# Shaping a minibinder against a PIN domain nuclease

The target was a PIN domain nuclease from Candidatus Paceibacterota, possibly a single domain of a larger protein. Its binding site combined helices and loops, offering both hydrophobic surface and charged side chains.

Target sequence: MKSYLLDTHAFLWWATNDDRMNVKTRRLLIDGQNVIYLSLCSAWEISLKQEKLKDFVVGISIKKLFSESQFKILPIELNHIAGLNKLPKIHKDPFDRLLASQAMSEELVLITNDKKLAEYPIETIIC

Starting sequence of the 65-residue minibinder: MPLLFRLLGAEKDAKMPKLTPEQRALVHAAFDAVFDGEPTEEHRETYRRLMGAPFVKALFGAADQ

The two are predicted to dock like this:
């Protein structure tokens, strides 16, 4: 039994049934034996995108989106933030870096479409 | 009906359109612009043309109605 963390793009691909997500990842996400986390880091990123793009995007209830997804919520803890200093300087996106730090700190497998995240000292699945 | 579109109020009976690979690439680019970039009116129009009113309303808002 393994525990997984969705990055924000992986979650959005799941939430829109985006056909770029491979079949193996889809089966992993629906398998009730797997524990799948969705981070508040992703909630923050989505909220910021909605605020920036309000002329183009109808706001969604982040609370509903997360609760209806049935994934487990991963809160942000101080050790996740402190862990950022342990990551190599591969990518500048602060949300991606925090997700990688959470995956490292909580020993979660990070599900991502970004091959740069696989270069961190964490286990990844490319979705 | 995918979760995001359902929560944004797309009709329960709305069907995902069947797209060619080229059309899917255009739809993916428009979606990615919303999340990762700066969506333009051209992105909205492309999405509306290829995905239809229920889905463009869900992603880009009711302006297209």
């Amino acid at each position: 039994m393994k525990s997984y963390l969705l990055d924000t793009h992986a979650f959005l691909w799941w939430a829109t049934n985006d056909d770029r997500m491979n079949v193996k990842t889809r089966r992993l996400l629906i398998d009730g034996q797997n524990v799948i986390y969705l981070s508040l880091c992703s909630a923050w990123e989505i909220s910021l995108k909605q605020e920036k793009l309000k002329d183009f995007v109808v706001g969604i209830s982040i609370k509903k989106l997360f609760s209806e997804s049935q994934f487990k919520i991963l809160p942000i803890e101080l050790n996740h933030i402190a862990g950022l200093n342990k990551l190599p300087k591969i990518h500048k996106d602060p949300f991606d870096r925090l997700l990688a730090s959470q995956a490292m700190s909580e020993e979660l497998v990070l599900i991502t479409n970004d091959k740069k995240l696989a270069e961190y000292p964490i286990e990844t699945i490319i979705c | 009906m995918p979760l995001l579109f359902r929560l944004l109020g797309a009709e329960k009976d709305a069907k995902m359109p069947k797209l060619t690979p080229e059309q899917r690439a255009l739809v993916h680019a428009a979606f990615d612009a919303v999340f990762d970039g700066e969506p333009t009116e051209e992105h909205r129009e492309t999405y509306r043309r290829l995905m239809g009113a229920p889905f463009v309303k869900a992603l880009f808002g009711a302006a297209d109605q």

In the starting model, the binder's first helix lay against target Ala15, Thr16, Ile60 and Leu65, and its Arg6 formed a salt bridge with target Glu68. The second helix met the target's charged loop at Asp18, Asp19 and Arg20, while binder Pro39 and Phe60 rested against target Phe56. All structures and outcomes here are model-based predictions, untested by experiment. Each mutant was made from and compared with the current lead, initially the starting design.

1. With Leu3Val + Phe35Tyr in the binder, binding was predicted to weaken. Leu3, in the first helix, had contacted target Leu65, Glu68 and Ser69, and Phe35, in the second, had nestled among target residues including Leu12, Ile46 and Lys49. Valine has less reach than leucine, and tyrosine adds a hydroxyl that is costly to bury unpaired. Either could have mattered, but the mutant could not be placed reliably on the target and was dropped.

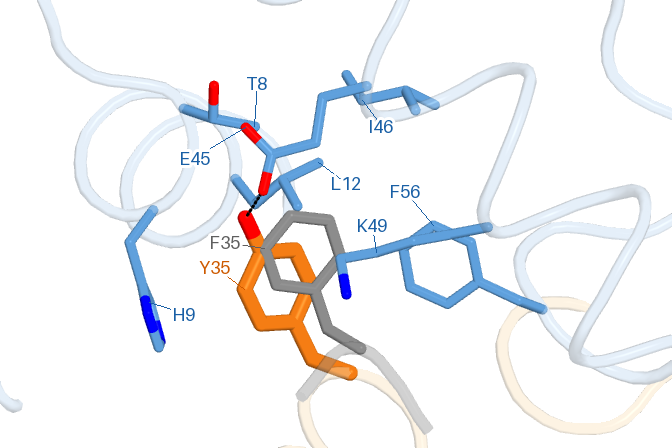
Phe35Tyr is shown with the old side chain in gray, the new one in orange, and target residues including His9, Leu12, Ile46 and Lys49 in blue. In every panel, a dashed line is a polar contact in that particular model; the text goes by what most predictions agree on, which may be fewer bonds.

2. When introduced into the binder, Pro2Ser + Val34Leu impaired predicted binding. Pro2, just ahead of the first helix, had rested on target Thr16 and Asn17, whereas Val34 in the second helix had only grazed target Leu53 and Val57. Serine may have loosened a segment that proline held rigid, although no dependable model of the complex emerged to support this.

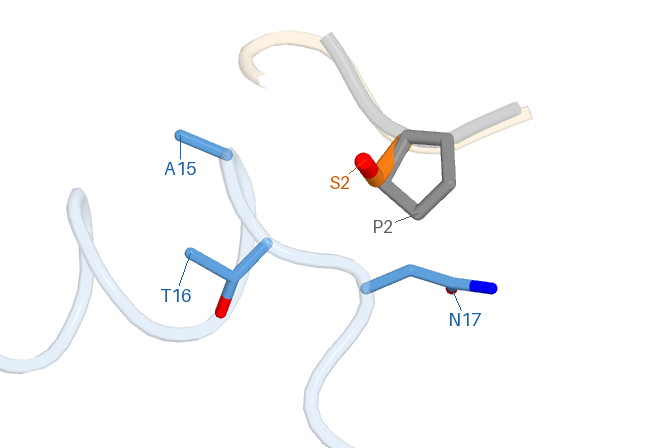
Pro2Ser is shown beside target Ala15, Thr16 and Asn17.

3. Against the current lead, Leu8Asn + Ala62Thr was expected to lose on binding. Leu8 in the first helix had lain against target Ile60, and loop residue Ala62 had brushed target Val58. A polar amide is a poor partner for isoleucine, which made Asn8 a plausible culprit, but the mutations were not separated and the mutant's placement was uncertain.

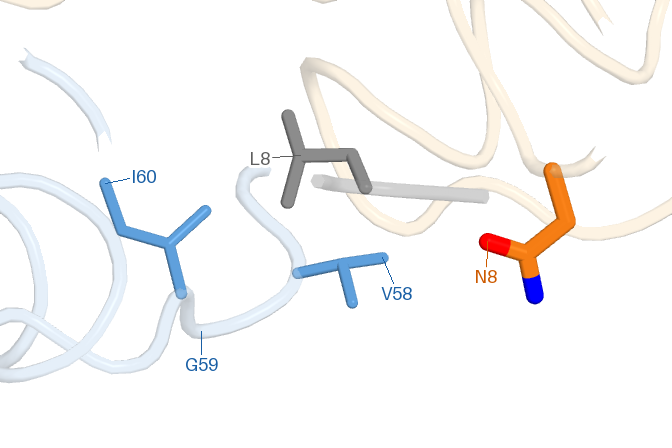
Leu8Asn is overlaid on the earlier design's pose, near target Val58, Gly59 and Ile60.

4. If Val34Phe + Val56Pro was introduced, binding was predicted to weaken. The first mutation put a bulky ring where valine had lightly touched target Leu53 and Val57. Binder Val56 had made no lasting target contact, but it lay in the fourth helix, which proline could have disrupted because it lacks a backbone amide hydrogen. No reliable binding mode was found, and the starting design remained the lead.

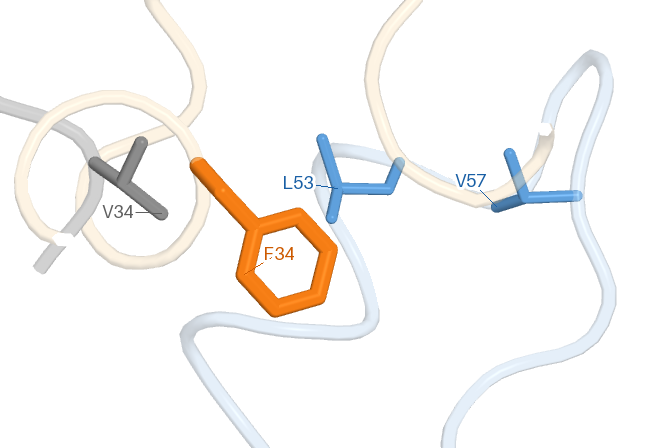
Val34Phe is shown with target Leu53 and Val57.

5. When introduced alone, Phe31Arg improved predicted binding. Phe31 in the second helix had leaned on target Thr16; arginine preserved that contact and added a salt bridge to target Asp18. Its long aliphatic stem and charged tip apparently suited this edge of the charged loop. The gain came despite the nearby positive charge of target Arg20 and the loss of binder Phe35's contacts with target Thr8, His9 and Glu45. This mutant became the current lead.

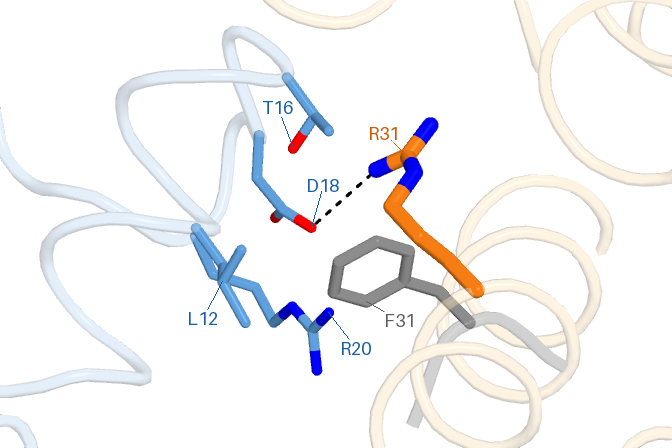
Phe31Arg is shown among target Leu12, Thr16, Asp18 and Arg20.

6. Against the new lead, Leu7Val + Glu38Gln roughly tied on predicted binding. The shorter Val7 in the first helix lost target Ile60 but still met Lys64, Leu65 and Glu68. Gln38, in a loop, skimmed target Leu53, where glutamate had had no steady partner. New contacts from binder Leu3 to target Phe11 and Ala15 may have offset the loss. Neither mutation was kept.

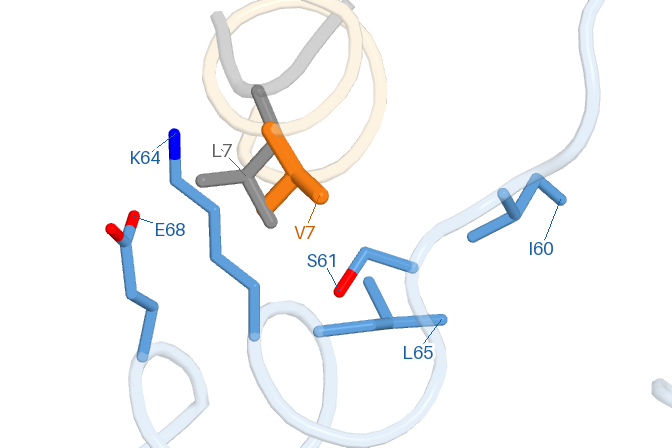
Leu7Val is shown with target Ile60, Lys64, Leu65 and Glu68.

7. With Gly37Ala + Arg44Lys in the binder, binding was predicted to weaken greatly. Gly37 had sat in a loop at the fringe of target Lys49, Lys52 and Leu53, and Arg44 in the third helix had lain against target Phe56. Although both mutations look conservative, glycine permits backbone angles that alanine disfavors, and lysine lacks arginine's flat guanidinium group. With no trustworthy model of the complex, either explanation remained conjecture.

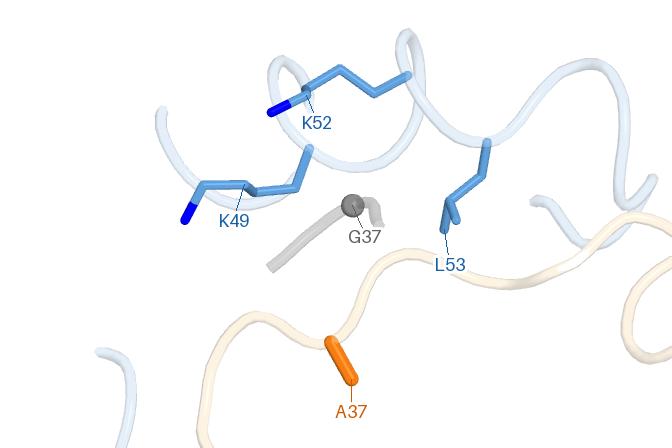
Gly37Ala is overlaid on the earlier design's pose, near target Lys49, Lys52 and Leu53.

8. When introduced into the lead, Leu7Ile + Ala58Thr had little effect on predicted binding. Ile7 retained target Ile60 and Glu68 but lost Lys64 and Leu65, while Thr58 in the fourth helix made only glancing contacts, as alanine had. Binder Leu3 lost its backbone hydrogen bond to target Ala15 but gained packing against target Phe11 and Ala15. The first helix seemed able to trade contacts at little cost, and the lead was unchanged.

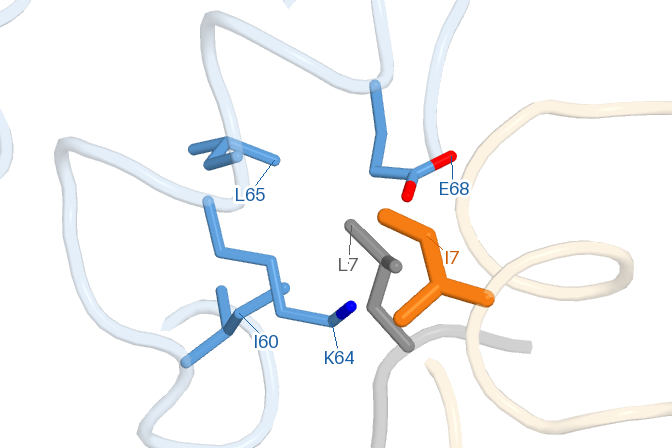
Leu7Ile is shown with target Ile60, Lys64, Leu65 and Glu68.

9. Against the current lead, Thr40Asp was expected to lose heavily on binding. This loop threonine had only grazed target Phe56, so its contacts did not explain the size of the loss, and the mutant could not be positioned with confidence. Aspartate may have brought an unwelcome charge near the aromatic ring or altered the loop's shape.

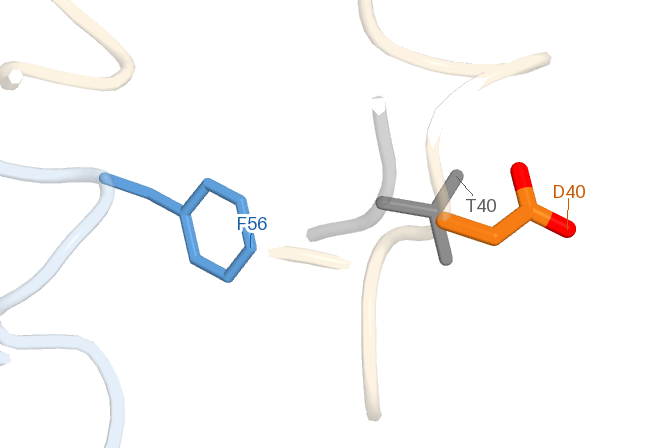
Thr40Asp is shown beside target Phe56.

10. If Ala10Val + Ala63Glu was introduced, binding was predicted to improve greatly. Both positions lay in binder loops, and neither made steady contact with the target before or after mutation. The contacts therefore offered no explanation. An effect on loop conformation or overall charge was possible, but neither mutation could be credited alone. Both were carried forward, joining Arg31 in the current lead.

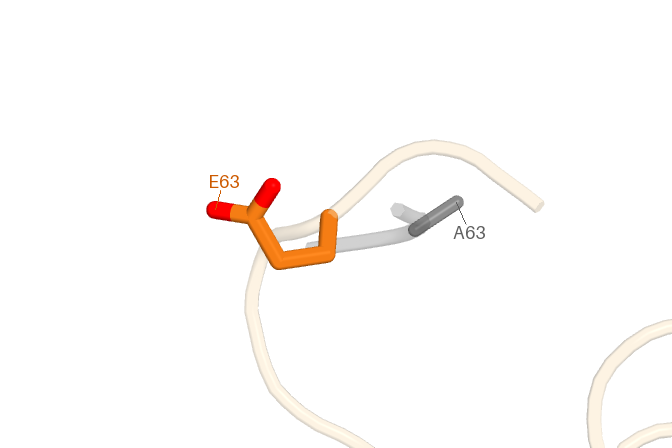
Ala63Glu is shown with no target residue close enough to be drawn.

11. When introduced into this lead, Leu3Trp + Glu41Met impaired predicted binding. Trp3 reached target Phe11 but gave up leucine's contact with target Trp14 and its backbone hydrogen bond to target Ala15. In the third helix, Met41 lost glutamate's contact with target Phe56. Binder Leu4 also left target Ile60, and the salt bridge from binder Arg6 to target Glu68 disappeared, suggesting that the large indole had shifted the first helix.

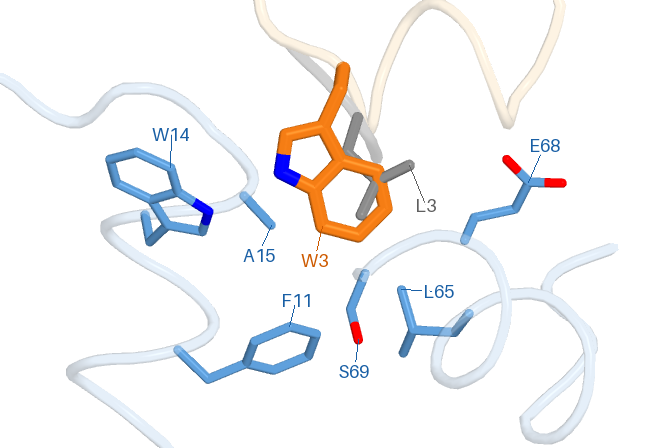
Leu3Trp is shown among target Phe11, Trp14, Ala15, Leu65, Glu68 and Ser69.

12. Against the current lead, Leu8Val + His28Arg lost by a wide margin in predicted binding. In the second helix, Arg28 replaced histidine's hydrogen bond to target Asp19 with a salt bridge, but brought positive charge close to target Arg20. Val8 kept target Ile60 and lost target Val58, while binder Arg6 again parted from target Glu68. Repulsion or a rearranged first helix may have outweighed the new ion pair.

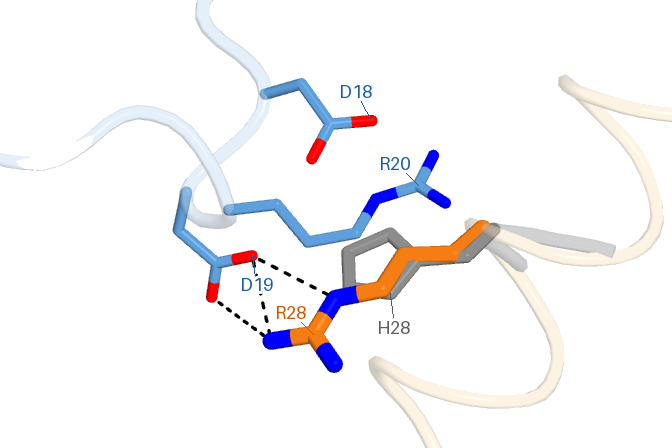
His28Arg is shown with target Asp18, Asp19 and Arg20.

13. With Pro39Ala + Leu59Met in the binder, binding was predicted to improve. Loop residue Ala39 kept proline's contact with target Phe56 but lost target Leu53, and Met59 in the fourth helix merely brushed target Val58, as leucine had. These contacts did not account for the gain, which might have come from a more adaptable loop or better packing within the binder. The pair was carried into the current lead.

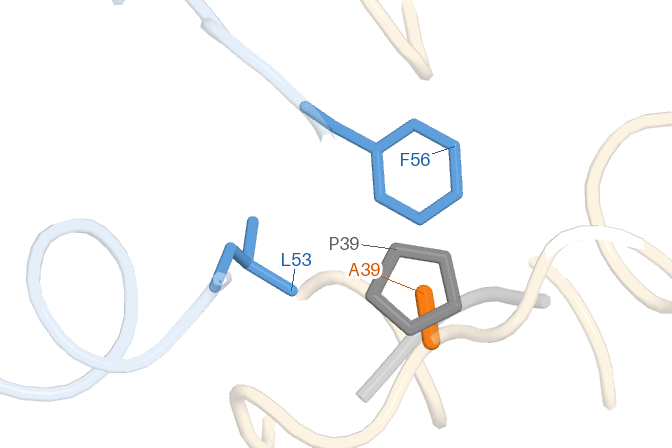
Pro39Ala is shown beside target Leu53 and Phe56.

14. When introduced into this lead, Leu3Tyr + Glu38His impaired predicted binding. Tyr3 kept leucine's contacts and added hydrogen bonds to the backbone of target Leu65 and Ser69. However, His38 only grazed target Leu53, forfeiting the salt bridge that Glu38 by then made with target Lys52. Binder Arg6 also lost target Glu68, and binder Phe5 left target Thr16. The added hydrogen bonds apparently did not repay these losses.

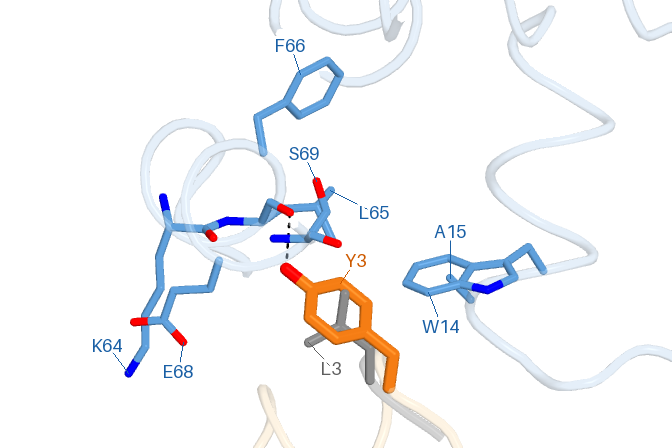
Leu3Tyr is shown among target residues including Trp14, Ala15, Leu65, Glu68 and Ser69.

15. Against the current lead, Phe60Ser + Gly61Phe was expected to bind far more weakly. Phe60 in the fourth helix had rested against target Phe56, and loop residue Gly61 had lightly touched target Val57 and Val58. Moving the aromatic ring along by one position may have both removed a useful contact and crowded the loop, though the mutant's binding mode remained unresolved.

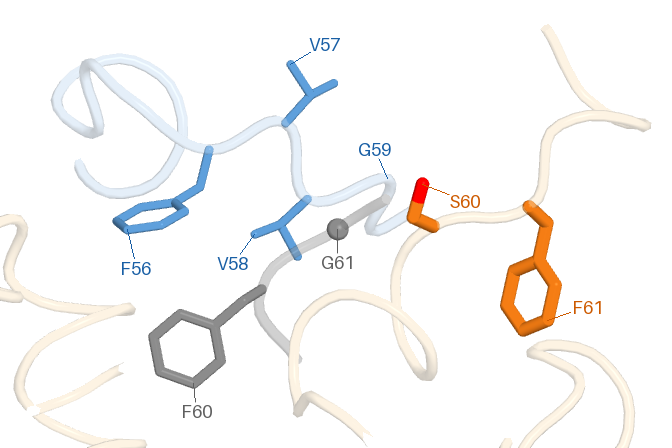
Phe60Ser + Gly61Phe is overlaid on the earlier design's pose, near target Phe56, Val57, Val58 and Gly59.

16. If Phe5Ile + Ala39Val was introduced, binding was predicted to weaken sharply. Phe5 in the first helix had lain on target Thr16, whereas Ile5 only skimmed target Ala15. Val39 contacted target Leu53 in place of Phe56. Gains elsewhere, including a salt bridge from binder Asp36 to target Lys49, did not compensate, suggesting that one or both of the original side chains fitted better.

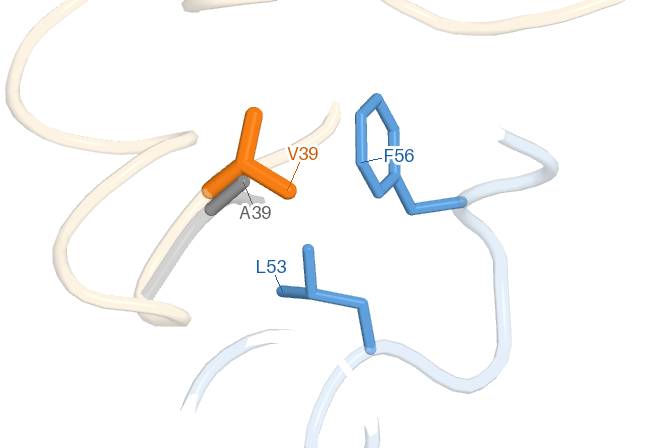
Ala39Val is shown beside target Leu53 and Phe56.

17. When introduced alone, Met59Gln severely impaired predicted binding. Methionine had made only marginal contact with target Val58, too little to explain the loss, and the mutant had no reliable placement. Because glutamine is similar in size but polar, and both leucine and methionine had been accommodated, this position probably needed a hydrophobic side chain, perhaps to support the binder's own fold.

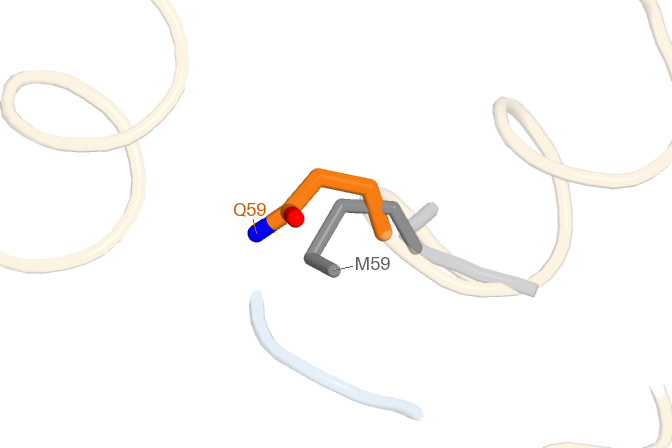
Met59Gln is shown with no target residue close enough to be drawn.

The best design overall was mutant 13, which carried Ala10Val + Phe31Arg + Pro39Ala + Leu59Met + Ala63Glu. It was predicted to bind far better than the starting design, and its interface was modelled with confidence.

Final sequence: MPLLFRLLGVEKDAKMPKLTPEQRALVHAARDAVFDGEATEEHRETYRRLMGAPFVKAMFGAEDQ

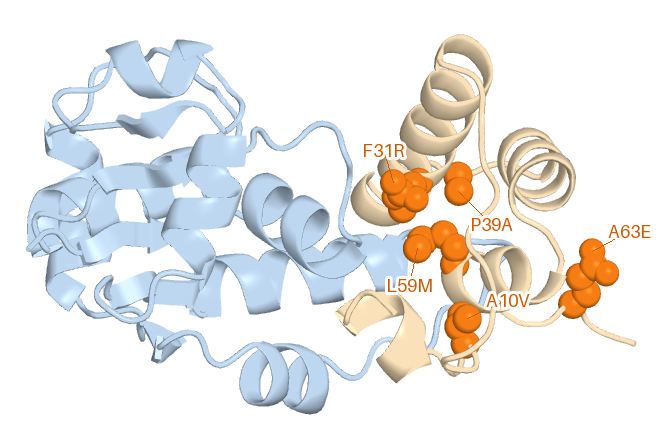
The whole final complex is shown with the target in pale blue, the binder in pale orange, and side chains that differ from the start as orange spheres.

For this target, the predictions favored a hydrophobic face on the binder's first helix. Binder Leu3, Leu4, Phe5, Leu7 and Leu8 covered target Trp14, Ala15, Thr16, Ile60 and Leu65, with backbone hydrogen bonding to Ala15. Position 7 tolerated valine or isoleucine, whereas mutants altered at 3, 5 or 8 all fared worse, though each carried another mutation. Elsewhere, binder Phe35 supplied an aromatic ring against target Leu12 and Thr16, and the small Ala39, long Arg44 and aromatic Phe60 gathered around target Phe56.

Around this packing, the predictions favored complementary charges: binder Arg6, Arg24 and Arg31 opposite target Glu68, Asp19 and Asp18, and binder Asp32 and Glu38 opposite target Arg20 and Lys52. Binder His28 and Asp36 added hydrogen bonds to target Asp19 and His9. Outside the main contacts, a hydrophobic residue at binder position 59 and the Val10 and Glu63 pair were preferred. The changes to avoid were aspartate at 40, glutamine at 59 and, more tentatively, proline within the fourth helix or any mutation that cost the binder its salt bridge to target Glu68 or its packing against target Phe56.